An antibody Fv against a staphylococcal protein, round by round

The target is a thiamine-binding protein domain-containing protein from Staphylococcaceae. All structures and outcomes here are computed, and none has been confirmed by experiment.

Target sequence: MNYLMSVQVLPYHPGDAQVYSHTTGAIELIENSGLTHFVGPQETTVEGSLDELFNLVKKINAHLANEGCEHVTTNIKLVQSKEENNIKDILKDYYEFEDDE

Starting design: VH: QVQLVQSGAEVKKPGSSVKVSCKASGGTLNQRAVSWVRQAPGQGLEWMGGIIPFFGITNYAQKFQGRVTITADESTSTAYMELSSLRSEDTAVYYCARGKYPSSLTGMAVWGKGTTVTVSS VL: QSVLTQPPSVSAAPGQKVTISCSGSSSNIGGHFVSWYQQLPGTAPKLLIYDDKPGSSGIPDRFSGSKSGTSATLGITGLQTGDEADYYCGTRENPLNDNAVFGGGTKLTVL

Folding the sequences together gives this model.
Amino acid sequence: MNYLMSVQVLPYHPGDAQVYSHTTGAIELIENSGLTHFVGPQETTVEGSLDELFNLVKKINAHLANEGCEHVTTNIKLVQSKEENNIKDILKDYYEFEDDE
Amino acid sequence: QVQLVQSGAEVKKPGSSVKVSCKASGGTLNQRAVSWVRQAPGQGLEWMGGIIPFFGITNYAQKFQGRVTITADESTSTAYMELSSLRSEDTAVYYCARGKYPSSLTGMAVWGKGTTVTVSS
Amino acid sequence: QSVLTQPPSVSAAPGQKVTISCSGSSSNIGGHFVSWYQQLPGTAPKLLIYDDKPGSSGIPDRFSGSKSGTSATLGITGLQTGDEADYYCGTRENPLNDNAVFGGGTKLTVL
Repeated sequence: MNYLMSVQVLPYHPGDAQVYSHTTGAIELIENSGLTHFVGPQETTVEGSLDELFNLVKKINAHLANEGCEHVTTNIKLVQSKEENNIKDILKDYYEFEDDE
Repeated sequence: QVQLVQSGAEVKKPGSSVKVSCKASGGTLNQRAVSWVRQAPGQGLEWMGGIIPFFGITNYAQKFQGRVTITADESTSTAYMELSSLRSEDTAVYYCARGKYPSSLTGMAVWGKGTTVTVSS
Repeated sequence: QSVLTQPPSVSAAPGQKVTISCSGSSSNIGGHFVSWYQQLPGTAPKLLIYDDKPGSSGIPDRFSGSKSGTSATLGITGLQTGDEADYYCGTRENPLNDNAVFGGGTKLTVL
């Protein structure tokens, strides 16, 4: 069973005005998760089971805490549907996906 | 299969500059991160810098800050590295490498065959 | 001196297992994925392992990667003479920038 999740992290690290490198690190966790995903300009959309998606959210938040971020806002949009929605079908007319691996 | 084709070997005098190109063949750079890595004779790999076009990021190792410029042209699928104020210790093989993921300068999945740059008087 | 420390060389007999270590810090290995590269004599490096996964579908499963704390390990089982090469670990230098860094390299000899 597949869900779609949009995720955006807003990490805060005291004394570090640039949080960009924390964000790219979080996106890399998604990219290396093995889940189908699409990195957008404001958020990353991920396809997976509910357990897979929330395990990924746990990993991202643990990672940012380990980097010393004292505050992290995680924005999540979760889509559950009876009809199959997947990233590649939604975007097939606009984006050419490379093969896995 | 994407391959990275690098420009040919160069012999340079101290104080000059060299610009090495790296063109994707059989595909594109696909907004992927591109790193430049050099290897002096008998030495290990040394990361010089890289570009993450998707995020508009260009980063340089501190050792090369001020001497290296890295750019990419997605329309021609070509990345460039220019090293100025050359010295004899800049004699090395210079590799370009395309990252596995767009967001990261690590995980260098596709490598060029290298460009030998020799700096001698 | 590299920020990531590797033994200069290791050796083992054909068919044996060998491990190659890569030691760093909490700011690099401890918080980021570790890559392993194989460089056969006279060739460009090849991505062997990214995190705990093969770098590509063509990488034999006898190559494996793992990490614990601030140290990463490349494991190679069923050693073959064709595995003689230099091996490099690589990771993100620190959480404050996107820079990459390599270990100093390990020469594997198959005796």

Numbering runs sequentially along each chain, not by an antibody scheme. Binder residues are marked heavy or light.

The starting Fv sits across the target helix that includes Ser21, Thr24, Ile27, Glu28, Glu31 and Asn32. Heavy CDR-H3 lies along this helix, while CDR-H2 rests against target Tyr20, Thr24, Ile27 and Val39. The light chain meets the same helix and reaches target Glu67. Heavy Arg32 and Arg98 form salt bridges with target Glu98 in the acidic tail. Each round is compared with the reference, the best design so far.

Round 1. Is binding worse or better with heavy Tyr101 to Arg plus light His32 to Tyr? Prediction: Worse. Heavy Tyr101 packs and hydrogen-bonds against target Glu31 and Asn32, and light His32 hydrogen-bonds to target Glu67. The variant has no reliable pose, and neither substitution can be blamed individually.

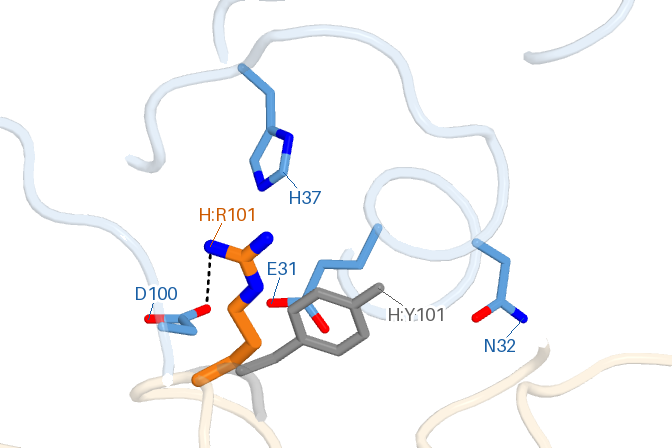
Heavy Tyr101 to Arg near target Glu31, Asn32, His37 and Asp100, with the old side chain gray, the new one orange and target residues blue. Each close-up shows one of several predicted models, with close polar atoms joined by dashes; the description keeps to bonds found in a majority of the models.

Round 2. After heavy Pro102 to Leu, does the binder attach better than before? Prediction: Yes, far better. This CDR-H3 proline only grazes target Glu31, whereas leucine makes a backbone hydrogen bond to it. Neighboring heavy Ser103 gains a bond to the backbone of target Glu28. Replacing proline frees a backbone NH and relaxes the loop, which probably improves the fit. This becomes the reference.

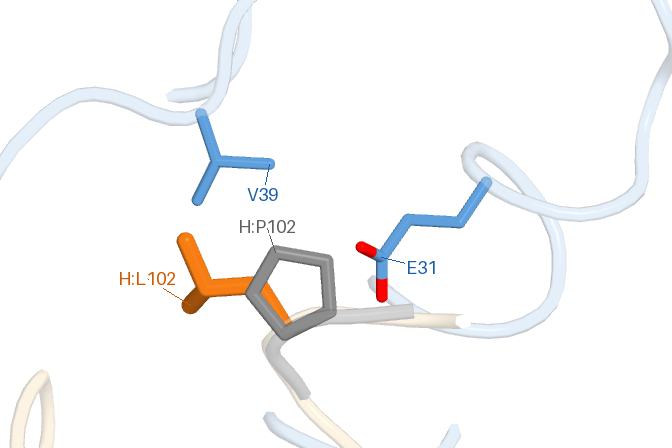
Heavy Pro102 to Leu, with target Glu31 and Val39.

Round 3. Is the light Pro95 to Glu variant likely to gain or lose affinity? Prediction: Likely neither, so the reference stands. In CDR-L3, proline leans on target Glu67. Glutamate keeps that contact and adds packing on target His22 and a backbone hydrogen bond to Ser21. Placing an acid beside Glu67 may offset these gains.

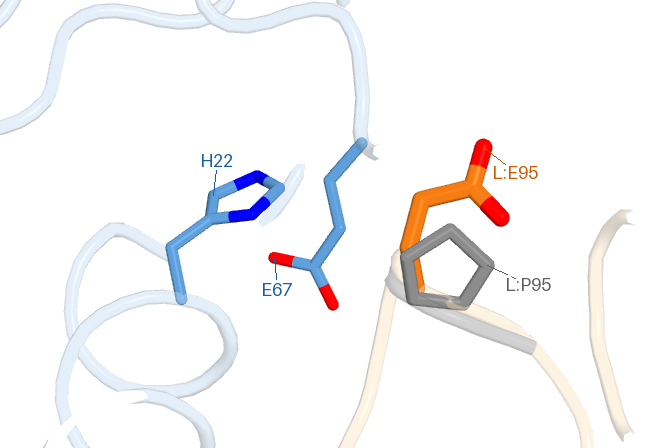
Light Pro95 to Glu, with target His22 and Glu67.

Round 4. If light Tyr50 were changed to Ser, would binding suffer? Prediction: Yes, severely. This framework tyrosine hydrogen-bonds to target Glu28 and packs against Asn32. With serine, the complex cannot be placed with confidence. Serine retains a hydroxyl but presumably lacks the reach and ring surface to do both jobs.

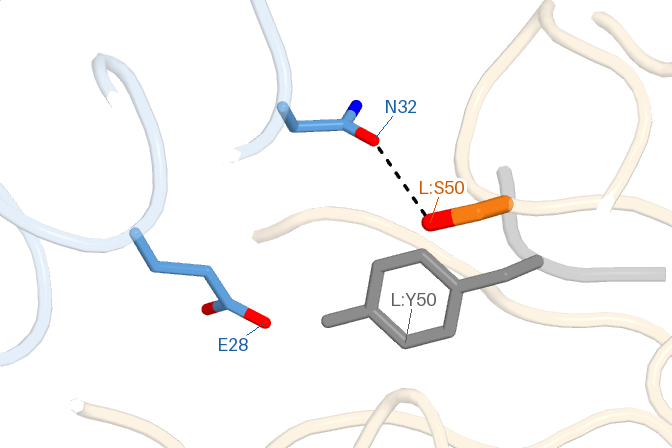
Light Tyr50 to Ser, with target Glu28 and Asn32.

Round 5. How does the light Tyr50 to Arg variant bind compared with the reference? Prediction: Much more weakly. Arginine hydrogen-bonds to target Asn32 but, despite its positive charge, does not take over tyrosine's bond to Glu28. Light Lys53 loses its bond to the target Asn32 backbone, and heavy Arg32 loses its salt bridge. Opposite charge alone seems no replacement for the ring's fit.

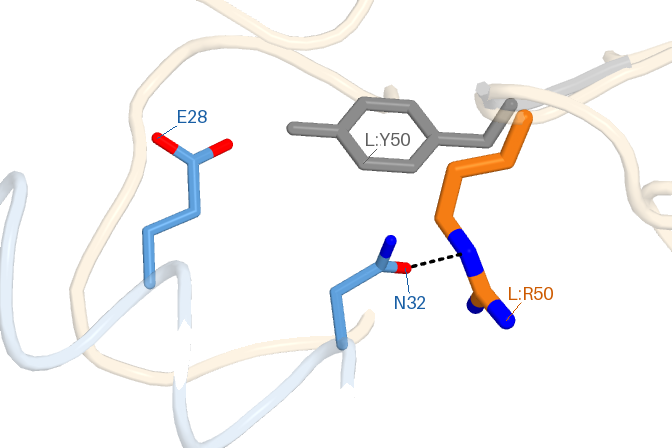
Light Tyr50 to Arg, with target Glu28 and Asn32.

Round 6. Is binding worse or better with heavy Arg32 to Thr? Prediction: Far worse. The CDR-H1 arginine pairs with target Glu98, and the threonine variant finds no dependable pose. A short, neutral side chain cannot make that salt bridge, though the loss may also reflect a change in the loop.

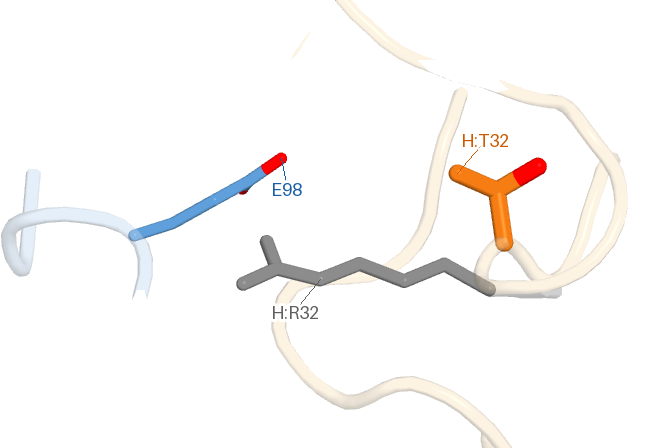
Heavy Arg32 to Thr, laid onto the earlier design's pose, with target Glu98.

Round 7. After heavy Ser103 to Asp, does the binder attach better? Prediction: No, far less well. Serine nestles against target Thr24 and Ile27, hydrogen-bonding to Glu31 and to the backbone of Thr24 and Glu28. Aspartate leaves the pose uncertain, probably because it forces a larger, negative group between Glu28 and Glu31.

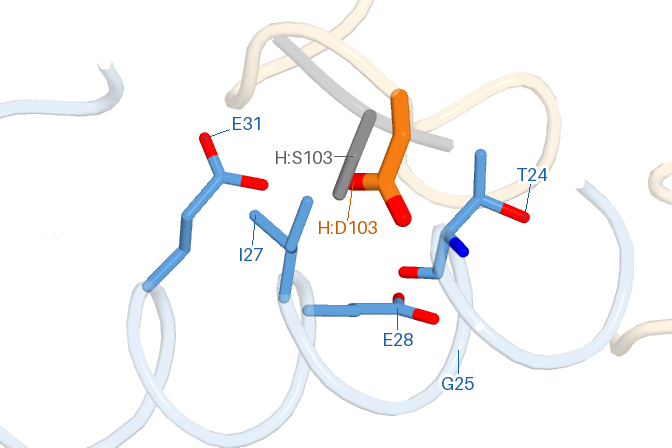
Heavy Ser103 to Asp, laid onto the earlier design's pose, with target Thr24, Gly25, Ile27, Glu28 and Glu31.

Round 8. Is the light His32 to Pro variant likely to gain or lose affinity? Prediction: Likely to lose a great deal. Histidine hydrogen-bonds to target Glu67, while the proline variant has no trustworthy placement. Proline cannot donate that bond and may also distort CDR-L1 beside light Phe33.

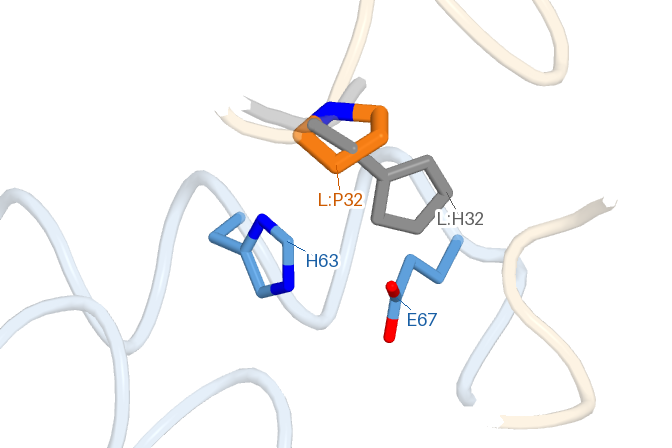
Light His32 to Pro, laid onto the earlier design's pose, with target His63 and Glu67.

Round 9. If light Tyr50 were changed to Gln, would binding suffer? Prediction: Yes, it would. Glutamine only brushes target Glu28 and Asn32, both of which tyrosine engages. Heavy Phe54 leaves target Pro41, heavy Tyr101 loses its bond to the target Glu31 backbone, and light His32 releases target Glu67. The effect appears to spread across the interface.

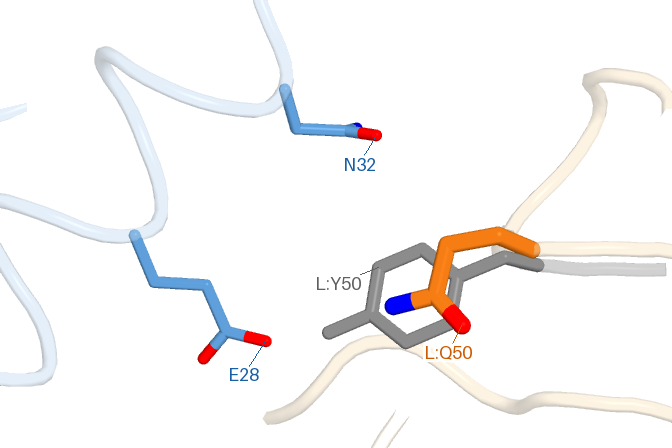
Light Tyr50 to Gln, with target Glu28 and Asn32.

Round 10. How does the light Tyr50 to Asn variant bind compared with the reference? Prediction: More weakly. Asparagine misses target Glu28 and scarcely meets Asn32, and the contacts with target Pro41 and Glu67 lapse again. All four replacements suggest that this site needs tyrosine's combination of ring and distant hydroxyl.

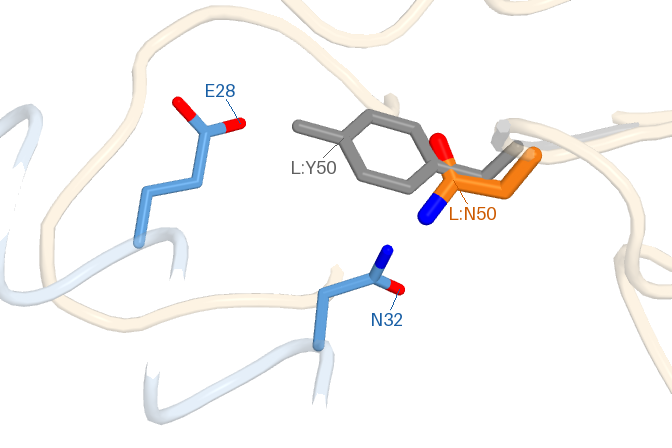
Light Tyr50 to Asn, with target Glu28 and Asn32.

Round 11. Is binding worse or better with heavy Gly99 to Ala plus heavy Ser103 to Ala? Prediction: Better. Heavy position 99 has no lasting target contact either way. Heavy Ala103 gives up serine's side-chain hydrogen bonds but still packs on target Thr24 and Ile27 and bonds through its backbone to Glu31. A methyl may suit this snug spot, or heavy Ala99 may stiffen CDR-H3; their contributions cannot be separated. Both enter the reference.

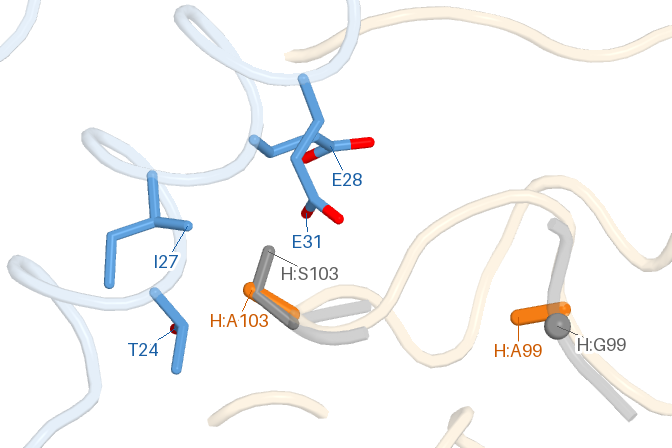
Heavy Ser103 to Ala and Gly99 to Ala, with target Thr24, Ile27, Glu28 and Glu31.

Round 12. After light Phe33 to Gln, does the binder attach better? Prediction: No, far less well. The CDR-L1 ring covers target Glu28, Leu29 and Asn32, and no convincing pose emerges with glutamine. A flexible polar side chain probably cannot replace that broad, nonpolar face.

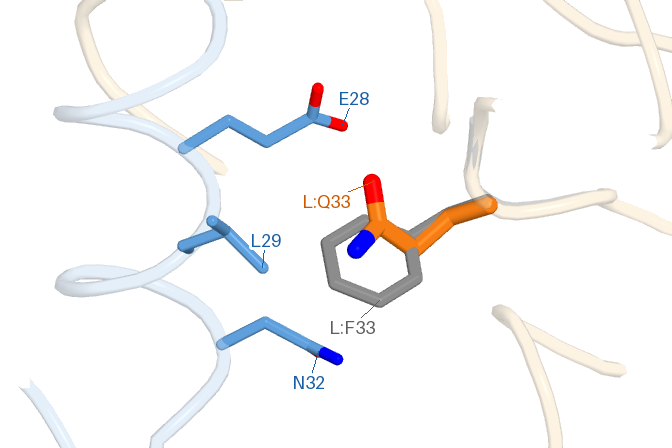
Light Phe33 to Gln, laid onto the earlier design's pose, with target Glu28, Leu29 and Asn32.

Round 13. Is the light Pro95 to Ser variant likely to gain or lose affinity? Prediction: Likely to lose. Proline here packs on target Glu67 and makes a backbone bond to Ser21; serine holds neither contact. Light Asp98 switches from target Thr24 to Ser21, and heavy Phe55 leaves target Tyr20. Since glutamate was tolerated, enough bulk to reach Glu67 may matter more than proline's rigidity.

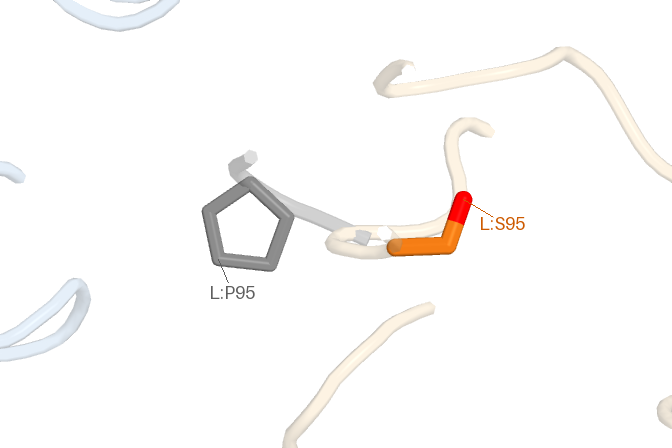
Light Pro95 to Ser, with the old binder laid onto the new pose and no target residue close enough to draw.

Round 14. If heavy Phe55 were changed to Met and light Arg92 to His, would binding suffer? Prediction: Yes, badly. Heavy Phe55 rests on target Tyr20, Thr24 and Ile27, while light Arg92 hydrogen-bonds to target Thr24 and the Ser21 backbone. The variant has no reliable pose. Losing the ring, arginine's reach or both could be responsible.

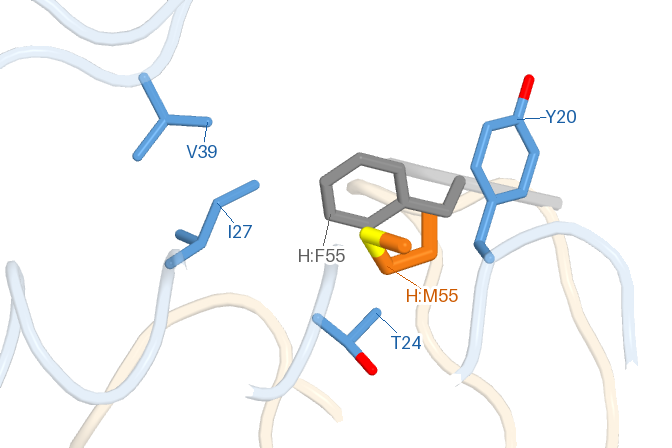
Heavy Phe55 to Met, laid onto the earlier design's pose, with target Tyr20, Thr24, Ile27 and Val39.

Round 15. How does the heavy Val34 to Leu variant bind compared with the reference? Prediction: More tightly. Neither side chain holds a steady target contact, so the larger leucine probably acts by repositioning CDR-H1. Heavy Thr28 gains a backbone bond to target Glu98, and heavy Gln31 packs and hydrogen-bonds against target Tyr95. Heavy Arg32 loses its salt bridge, which thus seems dispensable when the loop grips the tail another way. This becomes the reference.

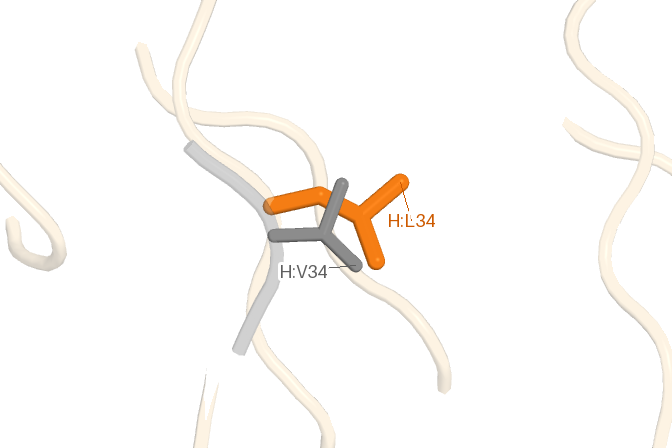
Heavy Val34 to Leu, with no target residue close enough to draw.

Round 16. Is binding worse or better with light Arg92 to Thr? Prediction: Far worse. Arginine bonds to target Thr24 and the Ser21 backbone, whereas threonine, probably too short, makes no stable contact. Light Pro95 also loses its bond to target Ser21, and heavy Asn59 and light Asn97 both release target Gln18. The arginine appears to anchor this end of the interface.

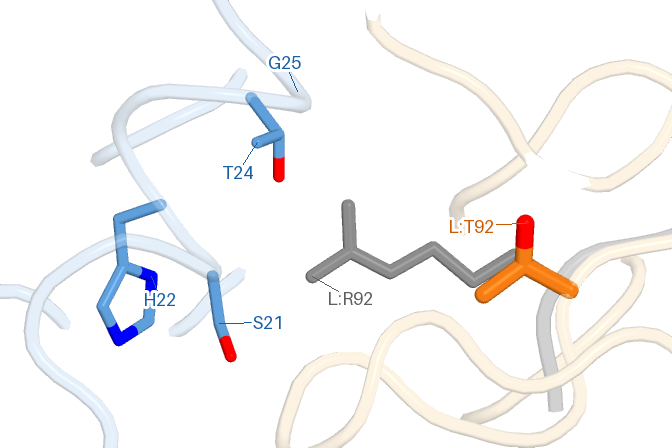
Light Arg92 to Thr, with target Ser21, His22, Thr24 and Gly25.

The best design comes from round 15 and is predicted to bind far better than the start. It carries four heavy substitutions: Val34 to Leu, Gly99 to Ala, Pro102 to Leu and Ser103 to Ala.

Final design: VH: QVQLVQSGAEVKKPGSSVKVSCKASGGTLNQRALSWVRQAPGQGLEWMGGIIPFFGITNYAQKFQGRVTITADESTSTAYMELSSLRSEDTAVYYCARAKYLASLTGMAVWGKGTTVTVSS VL: QSVLTQPPSVSAAPGQKVTISCSGSSSNIGGHFVSWYQQLPGTAPKLLIYDDKPGSSGIPDRFSGSKSGTSATLGITGLQTGDEADYYCGTRENPLNDNAVFGGGTKLTVL

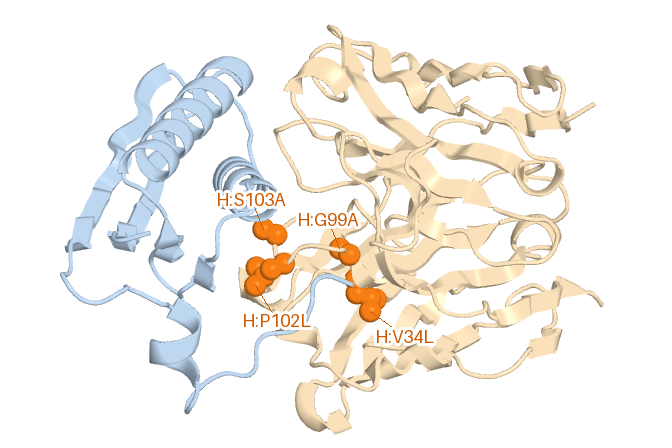
The whole final complex, with the target pale blue, the binder pale orange and side chains that differ from the start as orange spheres.

For this target, the predictions favor a close fit along the helix from Ser21 to Asn32. Light Tyr50 and Phe33 supply aromatic faces for target Glu28 and Asn32, and light Arg92 supplies a long hydrogen-bond donor for target Ser21 and Thr24. CDR-H3 does best with leucine at heavy 102, whose backbone bonds to target Glu31, and a small, uncharged residue at heavy 103. Heavy Phe55 and Tyr101 provide further aromatic packing, though neither was varied alone. Light 95 prefers enough bulk to touch target Glu67, and leucine at heavy 34 appears to help CDR-H1 meet the tail.

The predictions disfavor an acid at heavy 103, proline at heavy 102 or light 32, polar replacements for light Tyr50 and Phe33, and threonine in place of heavy Arg32 or light Arg92. Although the site is acidic, adding positive charge is no shortcut: shape and reach appear to count for more.